# Reading a nanobody interface with a Sphingomonas WYL domain-containing protein

Target, a WYL domain-containing protein from Sphingomonas (possibly one domain of it): MTDTPAGDVPTVFEGIVRQRCLAATYNRTEVTLAPHIIYTRHGDLFIDGVVLERDGRPPKELKLGTFKLAGLTGLRLTPRAFKANPLFIPSDPKYADSTLMTVELG

Starting nanobody: QVQLVESGGGLVQAGGSLRLSCAASGFPSDPGLMAWFRRAPGKEREFVAAIEPSDLLLFYTDSVKGRFTISRDHAKNTVSLQMNSLRPEDTAVYYCATKGSREVTFYWGQGTRVTVSA

Predicted starting complex, target first:
């Protein structure tokens, strides 16, 4: 489960489908995020997700962050569950025609 | 409404092969990403394979690479999973999942059971 960049898409798919948070390193910071959608832009894969922890601490305010998948290292599934967060707006035009997978709503 | 119907499951001995099929209907546009997931007894659903609309990007979980092949028949709007060199660990209910090309919500079938005996 510590394998890595080329296989990261299946890990994201599982996090989205099973509604389980992912952990990874991003800019030398350990993040725990609730992945809501994986999509493409200009040939790159992106995840929009709610960050629940940075270096083990909850953020001051929950936000929907955008992460280039290639910038997330050590990506792995965690046992932490989540539910789709209202911050995620699936009808946002940025996602049109580019979505690979999104959380189930409802 | 979108409907997904899986077929092709059954009992097979280790080393054998099965071919699963999933027929999708009810989309207002062409289907988007089509995927297979599975749930083994006592476990959560896990990703198996996916194929995106252009058929150019194929995704497989590591444990099935080289043994399973996902493919699409655009005329029949079906996705198939050819499962070769089956192992007891592949025993699970296999689910088809998909979305429309312009939708963001995934839809799920009811599943087809695969049992691989030693």
């Amino acid at each position: 489960m510590t394998d890595t960049p080329a296989g990261d898409v299946p890990t994201v798919f599982e996090g989205i489908v099973r509604q389980r948070c992912l952990a990874a390193t991003y800019n030398r910071t350990e993040v725990t995020l609730a992945p809501h959608i994986i999509y493409t832009r200009h040939g790159d894969l992106f995840i929009d997700g709610v960050v629940l922890e940075r270096d083990g601490r909850p953020p001051k305010e929950l936000k929907l962050g955008t992460f280039k998948l290639a910038g997330l290292t050590g990506l792995r599934l965690t046992p932490r569950a989540f539910k789709a967060n209202p911050l995620f707006i699936p009808s946002d035009p940025k996602y049109a025609d580019s979505t690979l997978m999104t959380v189930e709503l409802g | 409404q979108v409907q997904l119907v899986e077929s092709g499951g059954g009992l097979v001995q280790a080393g054998g092969s099965l071919r699963l099929s999933c027929a999708a209907s009810g989309f207002p546009s062409d289907p988007g990403l089509m995927a297979w997931f599975r749930r083994a007894p006592g476990k959560e659903r896990e990703f198996v394979a996916a194929i995106e609309p252009s058929d150019l990007l194929l995704f497989y979980t590591d444990s099935v690479k080289g043994r399973f092949t996902i493919s699409r028949d655009h005329a029949k709007n079906t996705v198939s999973l050819q499962m070769n060199s089956l192992r007891p660990e592949d025993t699970a209910v296999y689910y088809c999942a998909t979305k429309g090309s312009r939708e963001v919500t995934f839809y799920w079938g009811q599943g087809t059971r695969v049992t691989v005996s030693a």

The site spans a target helix carrying Val9, Pro10, Phe13, Glu14, Val17 and Arg18, a target strand from Leu100 to Thr102, and nearby loops. The binder's framework lies against the helix, its CDR loops reach the strand, and its Phe59 touches both.

All structures and binding effects here are computational estimates that experiments would have to confirm. Numbering is sequential along each chain, with no antibody scheme, and residues are the binder's unless marked as the target's.

## 1. Pro31Phe and Val104Gly

Q: Pro31 in CDR1 has no stable contact, while Val104 in CDR3 rests on target Pro90 and Thr102. What do Pro31Phe and Val104Gly do?

A: Predicted binding is about the same, so the start remains the running best. Phe31 finds no partner, and Gly104 trades packing for a backbone hydrogen bond to target Thr102, perhaps an even exchange.

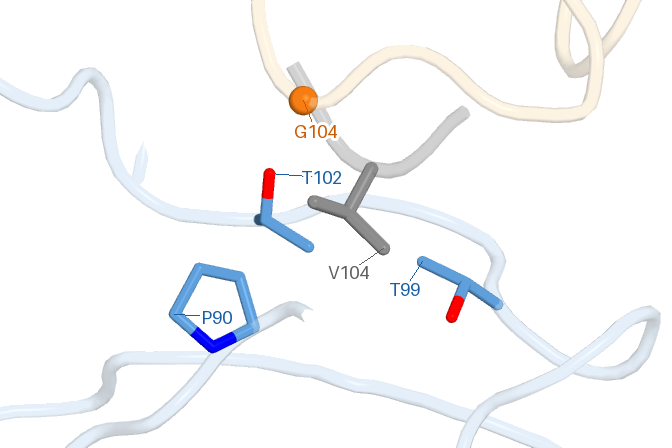
Val104Gly, with the old side chain gray and the new residue orange, beside target Pro90, Thr99 and Thr102 in blue. Dashes in these pictures mark polar contacts in a single prediction; the text follows the consensus of the predictions, so the two can differ.

## 2. Phe106Arg

Q: Phe106 in CDR3 lies against target Met101. How does Phe106Arg fare?

A: It is predicted to bind better and becomes the running best. Arg106 hydrogen-bonds to the backbone of target Thr102 and meets target Glu104 through packing and its own backbone hydrogen bond. These gains plausibly outweigh the old contact and Val104's lost packing against target Thr102.

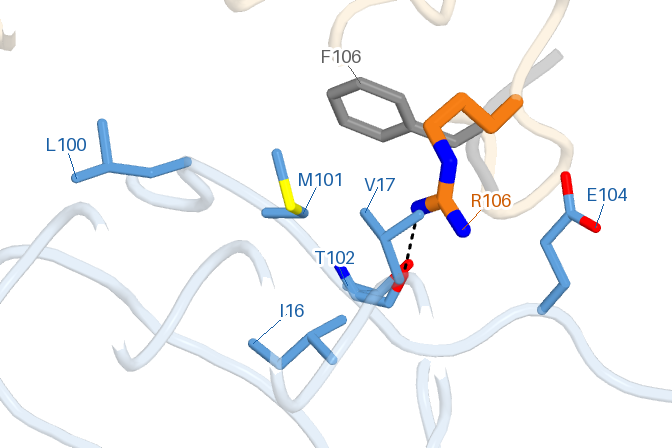
Phe106Arg near target Met101, Thr102 and Glu104.

## 3. Leu33Met and Phe59Tyr

Q: Leu33 in CDR1 and Phe59 in CDR2 both touch target Phe13 and Leu100, and Phe59 also reaches target Val9. What follows from Leu33Met with Phe59Tyr?

A: The variant is predicted to bind far worse and cannot be placed reliably on the target. This hydrophobic patch may resist a longer chain or an added hydroxyl, but neither swap is isolated.

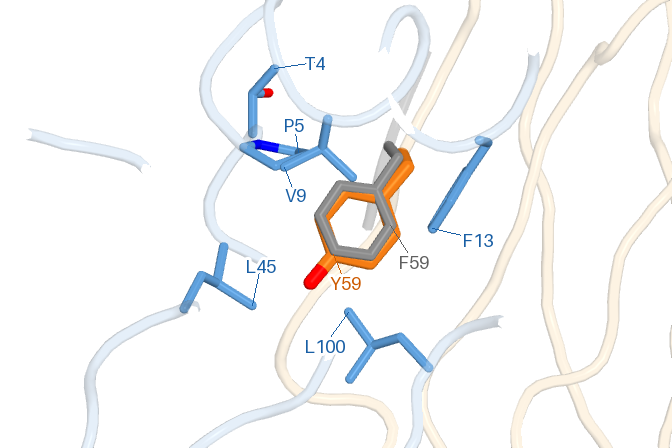
Phe59Tyr near target Val9, Phe13 and Leu100.

## 4. Arg106Met

Q: Arg106 hydrogen-bonds with target Thr102 and Glu104. What happens with Arg106Met?

A: Predicted binding hardly changes, and Arg106 stays. Met106 gives up those bonds and settles against target Met101, so flexible hydrophobic packing may compensate in this background.

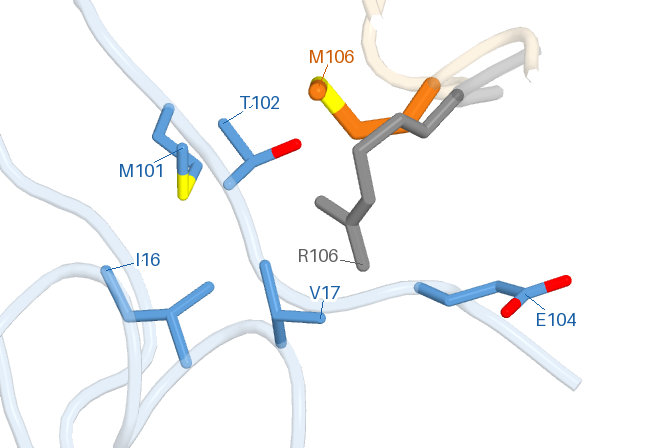
Arg106Met beside target Met101, Thr102 and Glu104.

## 5. Leu57Asp

Q: Leu57 in CDR2 only grazes target Thr40. What is the effect of Leu57Asp?

A: This variant is predicted to bind far worse, and no dependable binding orientation emerges. The faint original contact does not explain this, though a charge may be costly near the hydrophobic patch.

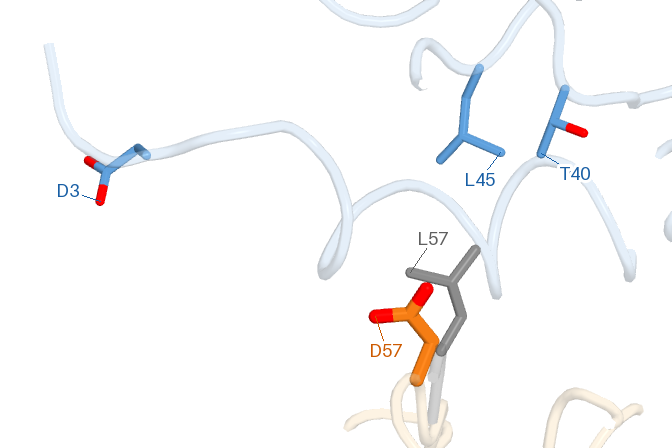
Leu57Asp near target Asp3, Thr40 and Leu45.

## 6. Lys99Gln

Q: Lys99 in CDR3 brushes target Thr99, Leu100 and Thr102. How does Lys99Gln compare?

A: It is predicted to bind far better and is carried forward. Gln99 hydrogen-bonds to both the backbone and side chain of target Thr102, while Val104 gains a backbone-to-backbone bond with target Leu105. An amide can both donate and accept hydrogen bonds, which probably suits this strand better than lysine's charged tip.

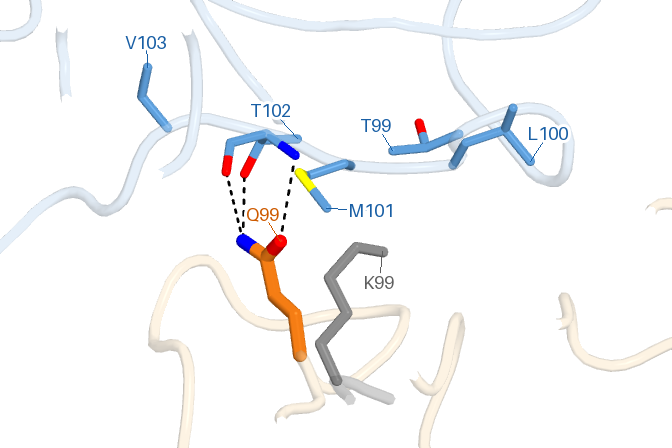
Lys99Gln beside target Thr99 through Val103.

## 7. Leu57Val and Leu58Trp

Q: In CDR2, Leu57 skims target Thr40 and Leu58 has no lasting contact. What comes of Leu57Val with Leu58Trp?

A: The pair is predicted to bind far worse. Neither new residue engages the target, and Val104 loses its bond to target Leu105. The loop may change shape, but local contacts do not explain so large a drop.

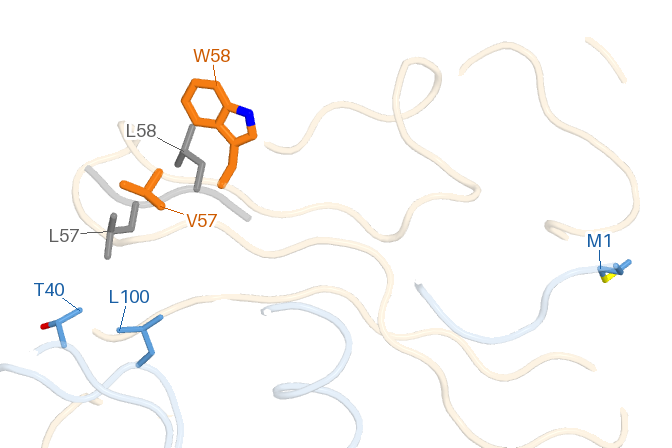
Leu57Val and Leu58Trp with target Met1, Thr40 and Leu100.

## 8. Glu52Leu and Phe59Ile

Q: Glu52 in CDR2 leans on target Leu100, and Phe59 spans target Val9, Phe13 and Leu100. How do Glu52Leu and Phe59Ile fare?

A: The variant is predicted to bind worse. Leu52 still touches target Leu100, but Ile59 exchanges that contact for target Pro10. Gln99 gains target Met101, while the bond to target Leu105 disappears. Isoleucine may be too short to bridge helix and strand, although either swap could contribute.

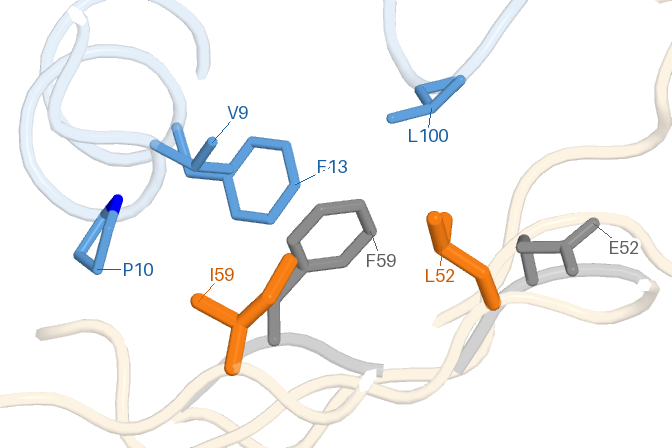
Glu52Leu and Phe59Ile with target Val9, Pro10, Phe13 and Leu100.

## 9. Phe59Ile and Thr105Asn

Q: Phe59 bridges helix and strand, while Thr105 in CDR3 just reaches target Glu104. What about Phe59Ile with Thr105Asn?

A: This too is predicted to bind worse. Asn105 stays peripheral, and Ile59 again misses target Leu100. Leu33, Glu52 and Val104 lose contacts with target Phe13, Leu100 and Leu105, respectively. The shared swap casts suspicion on Ile59 without isolating it.

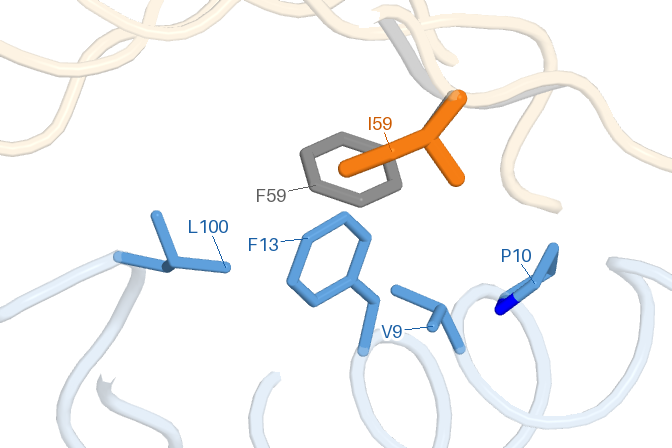
Phe59Ile among target Val9, Pro10, Phe13 and Leu100.

## 10. Glu52Asp and Ser101Val

Q: Glu52 touches target Leu100, and Ser101 in CDR3 has no regular partner. What do Glu52Asp and Ser101Val do?

A: The variant is predicted to bind better, and both swaps join the running best. Asp52 only grazes target Leu100, while Val101 packs against target Thr99. Valine's methyl groups may supply the gain, though the shorter acid could also matter.

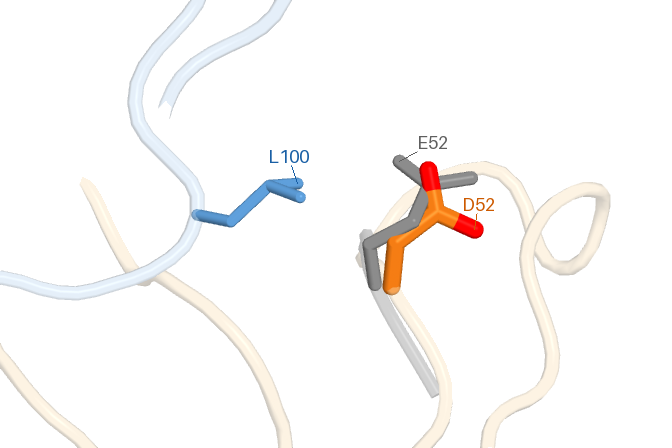
Glu52Asp beside target Leu100.

## 11. Pro31Asn and Arg106Tyr

Q: Pro31 remains without a partner. Arg106 now adds packing against target Val17 and a salt bridge with target Glu104 to its earlier contacts. How do Pro31Asn and Arg106Tyr compare?

A: The pair is predicted to bind worse. Asn31 makes no stable contact. Tyr106 keeps the packing and hydrogen bonds but cannot form the salt bridge, and Val104's bond to target Leu105 goes. Either loss could matter.

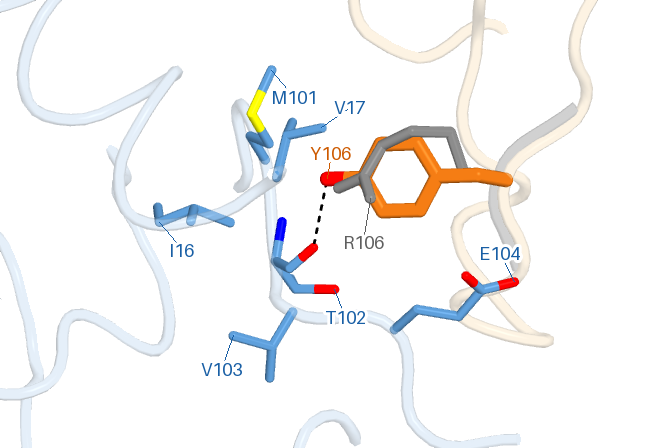
Arg106Tyr near target Val17, Thr102 and Glu104.

## 12. Leu57Phe and Arg106Tyr

Q: Leu57 now rests on target Leu100, and Arg106 pairs with target Glu104. What results from Leu57Phe with Arg106Tyr?

A: Again the variant is predicted to bind worse. Phe57 loses touch with the target, and Tyr106 preserves arginine's contacts except the salt bridge. Both tyrosine variants suggest that the charge pair helps, but each carries a second swap.

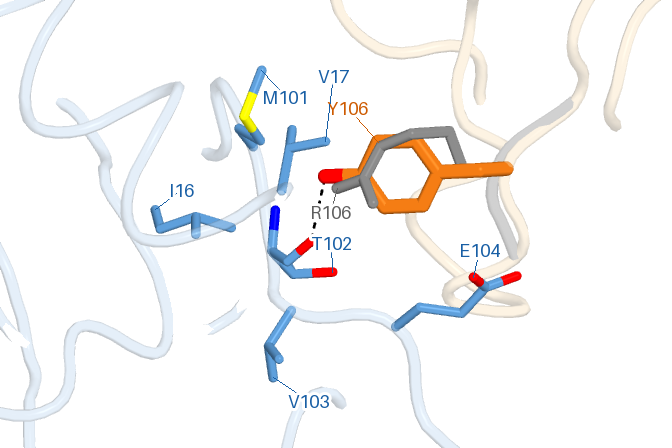
Arg106Tyr with target Val17 and Met101 through Glu104.

## 13. Arg106Lys

Q: Arg106 engages target Val17, Thr102 and Glu104. What does Arg106Lys, which keeps the charge, do?

A: It is predicted to bind worse. Lys106 still bonds to the backbone of target Thr102 and touches target Met101, but leaves target Val17 and Glu104. Val104's bond to target Leu105 also goes. Charge alone seems insufficient without arginine's reach and broad guanidinium group.

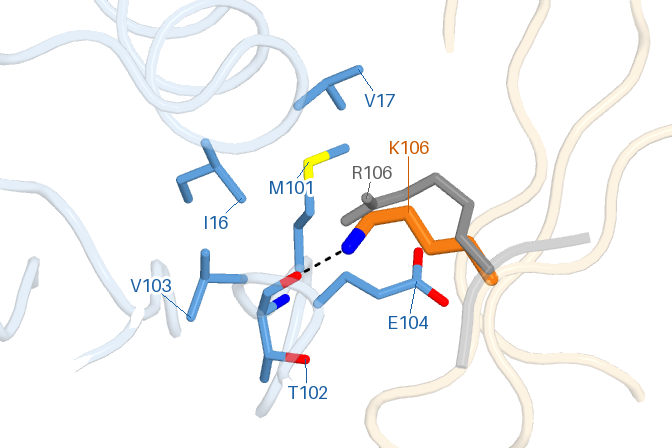
Arg106Lys beside target Val17, Met101, Thr102 and Glu104.

## 14. Phe59Leu

Q: Phe59 sits against target Val9, Phe13 and Leu100. How does Phe59Leu fare?

A: This single swap is predicted to bind far worse. Leu59 keeps the helix contacts but misses target Leu100. Phe47's packing against target Glu14 and Val104's bond to target Leu105 vanish, although Leu58 gains target Asp3 and Gln99 gains target Met101. As with isoleucine, a smaller aliphatic chain apparently cannot replace the ring.

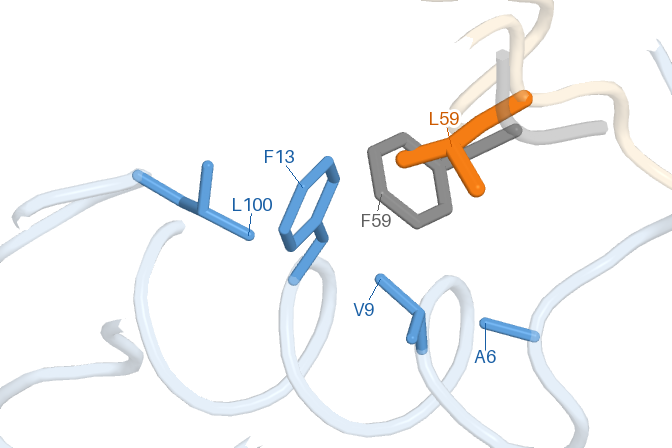
Phe59Leu among target Val9, Phe13 and Leu100.

## 15. Leu57Ile

Q: Leu57 contacts target Leu100. What happens when Leu57Ile moves the side chain's branch point?

A: The variant is predicted to bind worse, and Ile57 holds no steady contact. Since the two residues are similarly hydrophobic, leucine's shape probably matters.

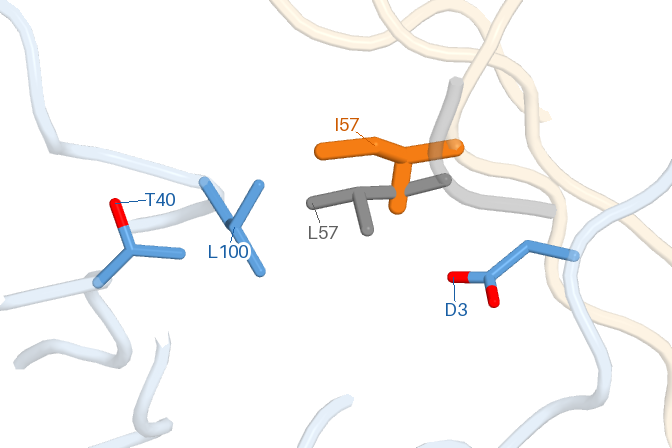
Leu57Ile near target Asp3, Thr40 and Leu100.

## 16. Arg102Leu and Val104Gly

Q: Arg102 in CDR3 has no stable partner. Val104 touches target Pro90 and Leu105, sharing a backbone bond with the latter. What do Arg102Leu and Val104Gly do?

A: The variant is predicted to bind better and becomes the running best. Leu102 lies against target Pro90 and Ser91, Gly104 keeps the backbone bond, and Arg45 regains a backbone bond to target Arg18. Leucine may take over the proline surface that valine vacates, though the swaps are not separated here.

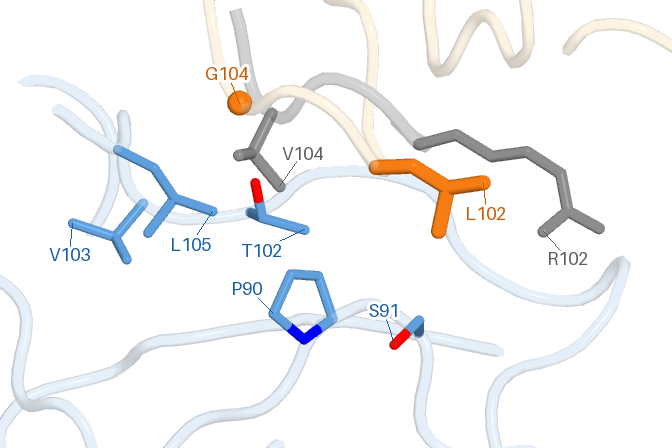
Arg102Leu and Val104Gly with target Pro90, Ser91 and Leu105.

## 17. Leu102Asn

Q: Leu102 covers target Pro90 and Ser91. How does Leu102Asn compare?

A: It is predicted to bind worse. Asn102 disengages, Leu33 loses a backbone bond with target Leu100 and packing against target Met101, and Arg45 loses its bond. Gln99 does gain target Thr99. The proline ring probably favors a nonpolar neighbor over a similarly sized amide.

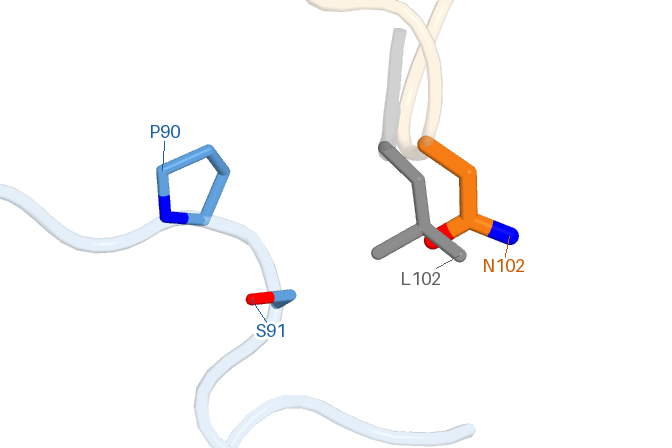
Leu102Asn beside target Pro90 and Ser91.

## 18. Gln99Ser and Arg106Lys

Q: Gln99 and Arg106 both hydrogen-bond to target Thr102, and Arg106 also holds target Val17 and Glu104. What follows from Gln99Ser with Arg106Lys?

A: The pair is predicted to bind far worse. Ser99 merely brushes target Met101 and Thr102, Lys106 keeps only target Val17, and Leu33 and Leu57 lose strand contacts. Lysine alone costs less in variant 13, suggesting that serine's short reach adds to the loss.

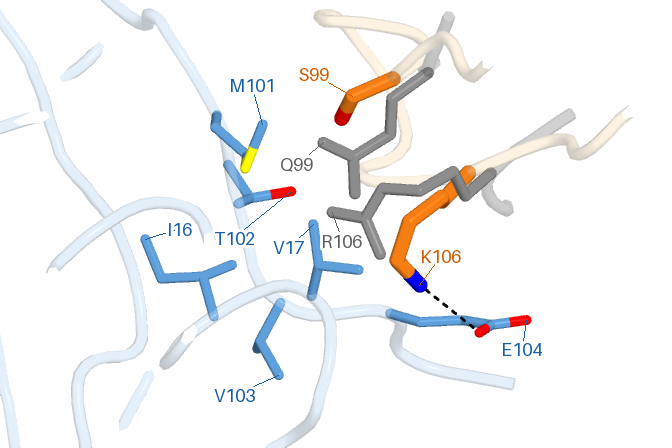
Gln99Ser and Arg106Lys near target Val17, Met101, Thr102 and Glu104.

## 19. Val101Thr and Gly104Ala

Q: Val101 touches target Thr99 and Thr102, and Gly104 shares a backbone bond with target Leu105. How do Val101Thr and Gly104Ala fare?

A: The variant is predicted to bind worse. Thr101 loses its hold, whereas Ala104 keeps the bond and packs against target Pro90 and Leu105. Gln99 gains target Met101, but Leu33 and Arg45 suffer the same losses as in variant 17. Replacing valine's methyl with a hydroxyl may be responsible, though alanine could also shift the loop.

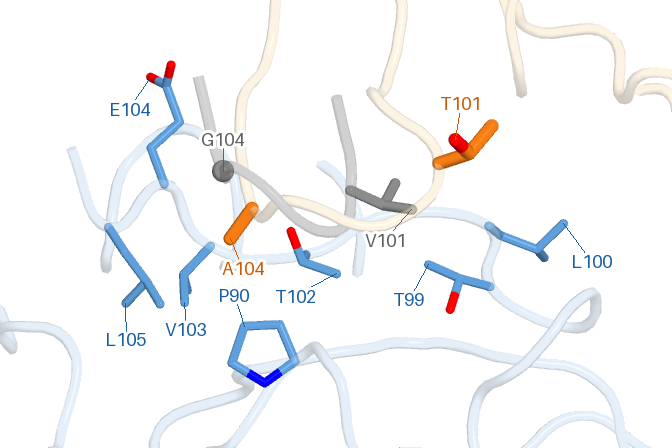
Val101Thr and Gly104Ala with target Pro90, Thr99, Thr102 and Leu105.

## What this target wants from a binder

The overall best is variant 16, which is predicted to bind far better than the start and has a confidently modelled interface. It carries Glu52Asp, Lys99Gln, Ser101Val, Arg102Leu, Val104Gly and Phe106Arg.

Final nanobody: QVQLVESGGGLVQAGGSLRLSCAASGFPSDPGLMAWFRRAPGKEREFVAAIDPSDLLLFYTDSVKGRFTISRDHAKNTVSLQMNSLRPEDTAVYYCATQGVLEGTRYWGQGTRVTVSA

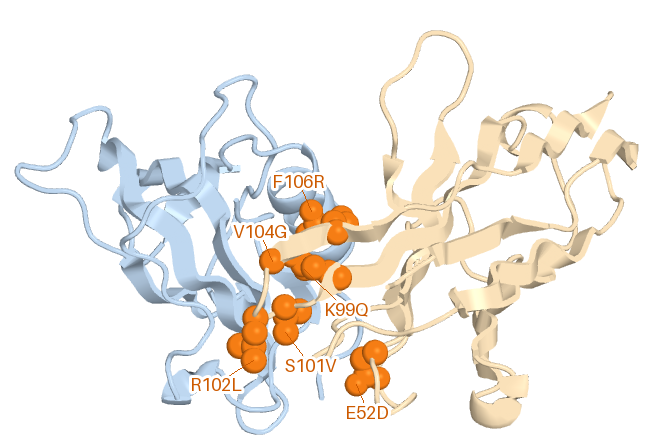
The final complex, with the target pale blue, the binder pale orange and side chains that differ from the start as orange spheres.

The predictions favor a closely fitted hydrophobic center: Phe59 bridging target Val9, Phe13 and Leu100, flanked by Leu33 and Leu57. The framework contacts persist but are untested. Phe37, Phe47 and Trp108 cover the helix, and Glu44 pairs with target Arg18 and Arg20.

In CDR3, they favor a glutamine amide at 99 to hydrogen-bond with target Thr102, and arginine at 106 to reach target Thr102 and Glu104, although methionine ties it in an earlier background. Nonpolar Val101 and Leu102 suit target Thr99 and Pro90, respectively, and glycine suffices at 104 for the backbone bond to target Leu105.

The predictions argue against smaller aliphatic residues at 59, replacing leucine at 57, lysine at 99 or 106, and polar residues at 102 and probably 101. Even conservative swaps can weaken modelled binding, so reach and shape deserve as much attention as charge and hydrophobicity.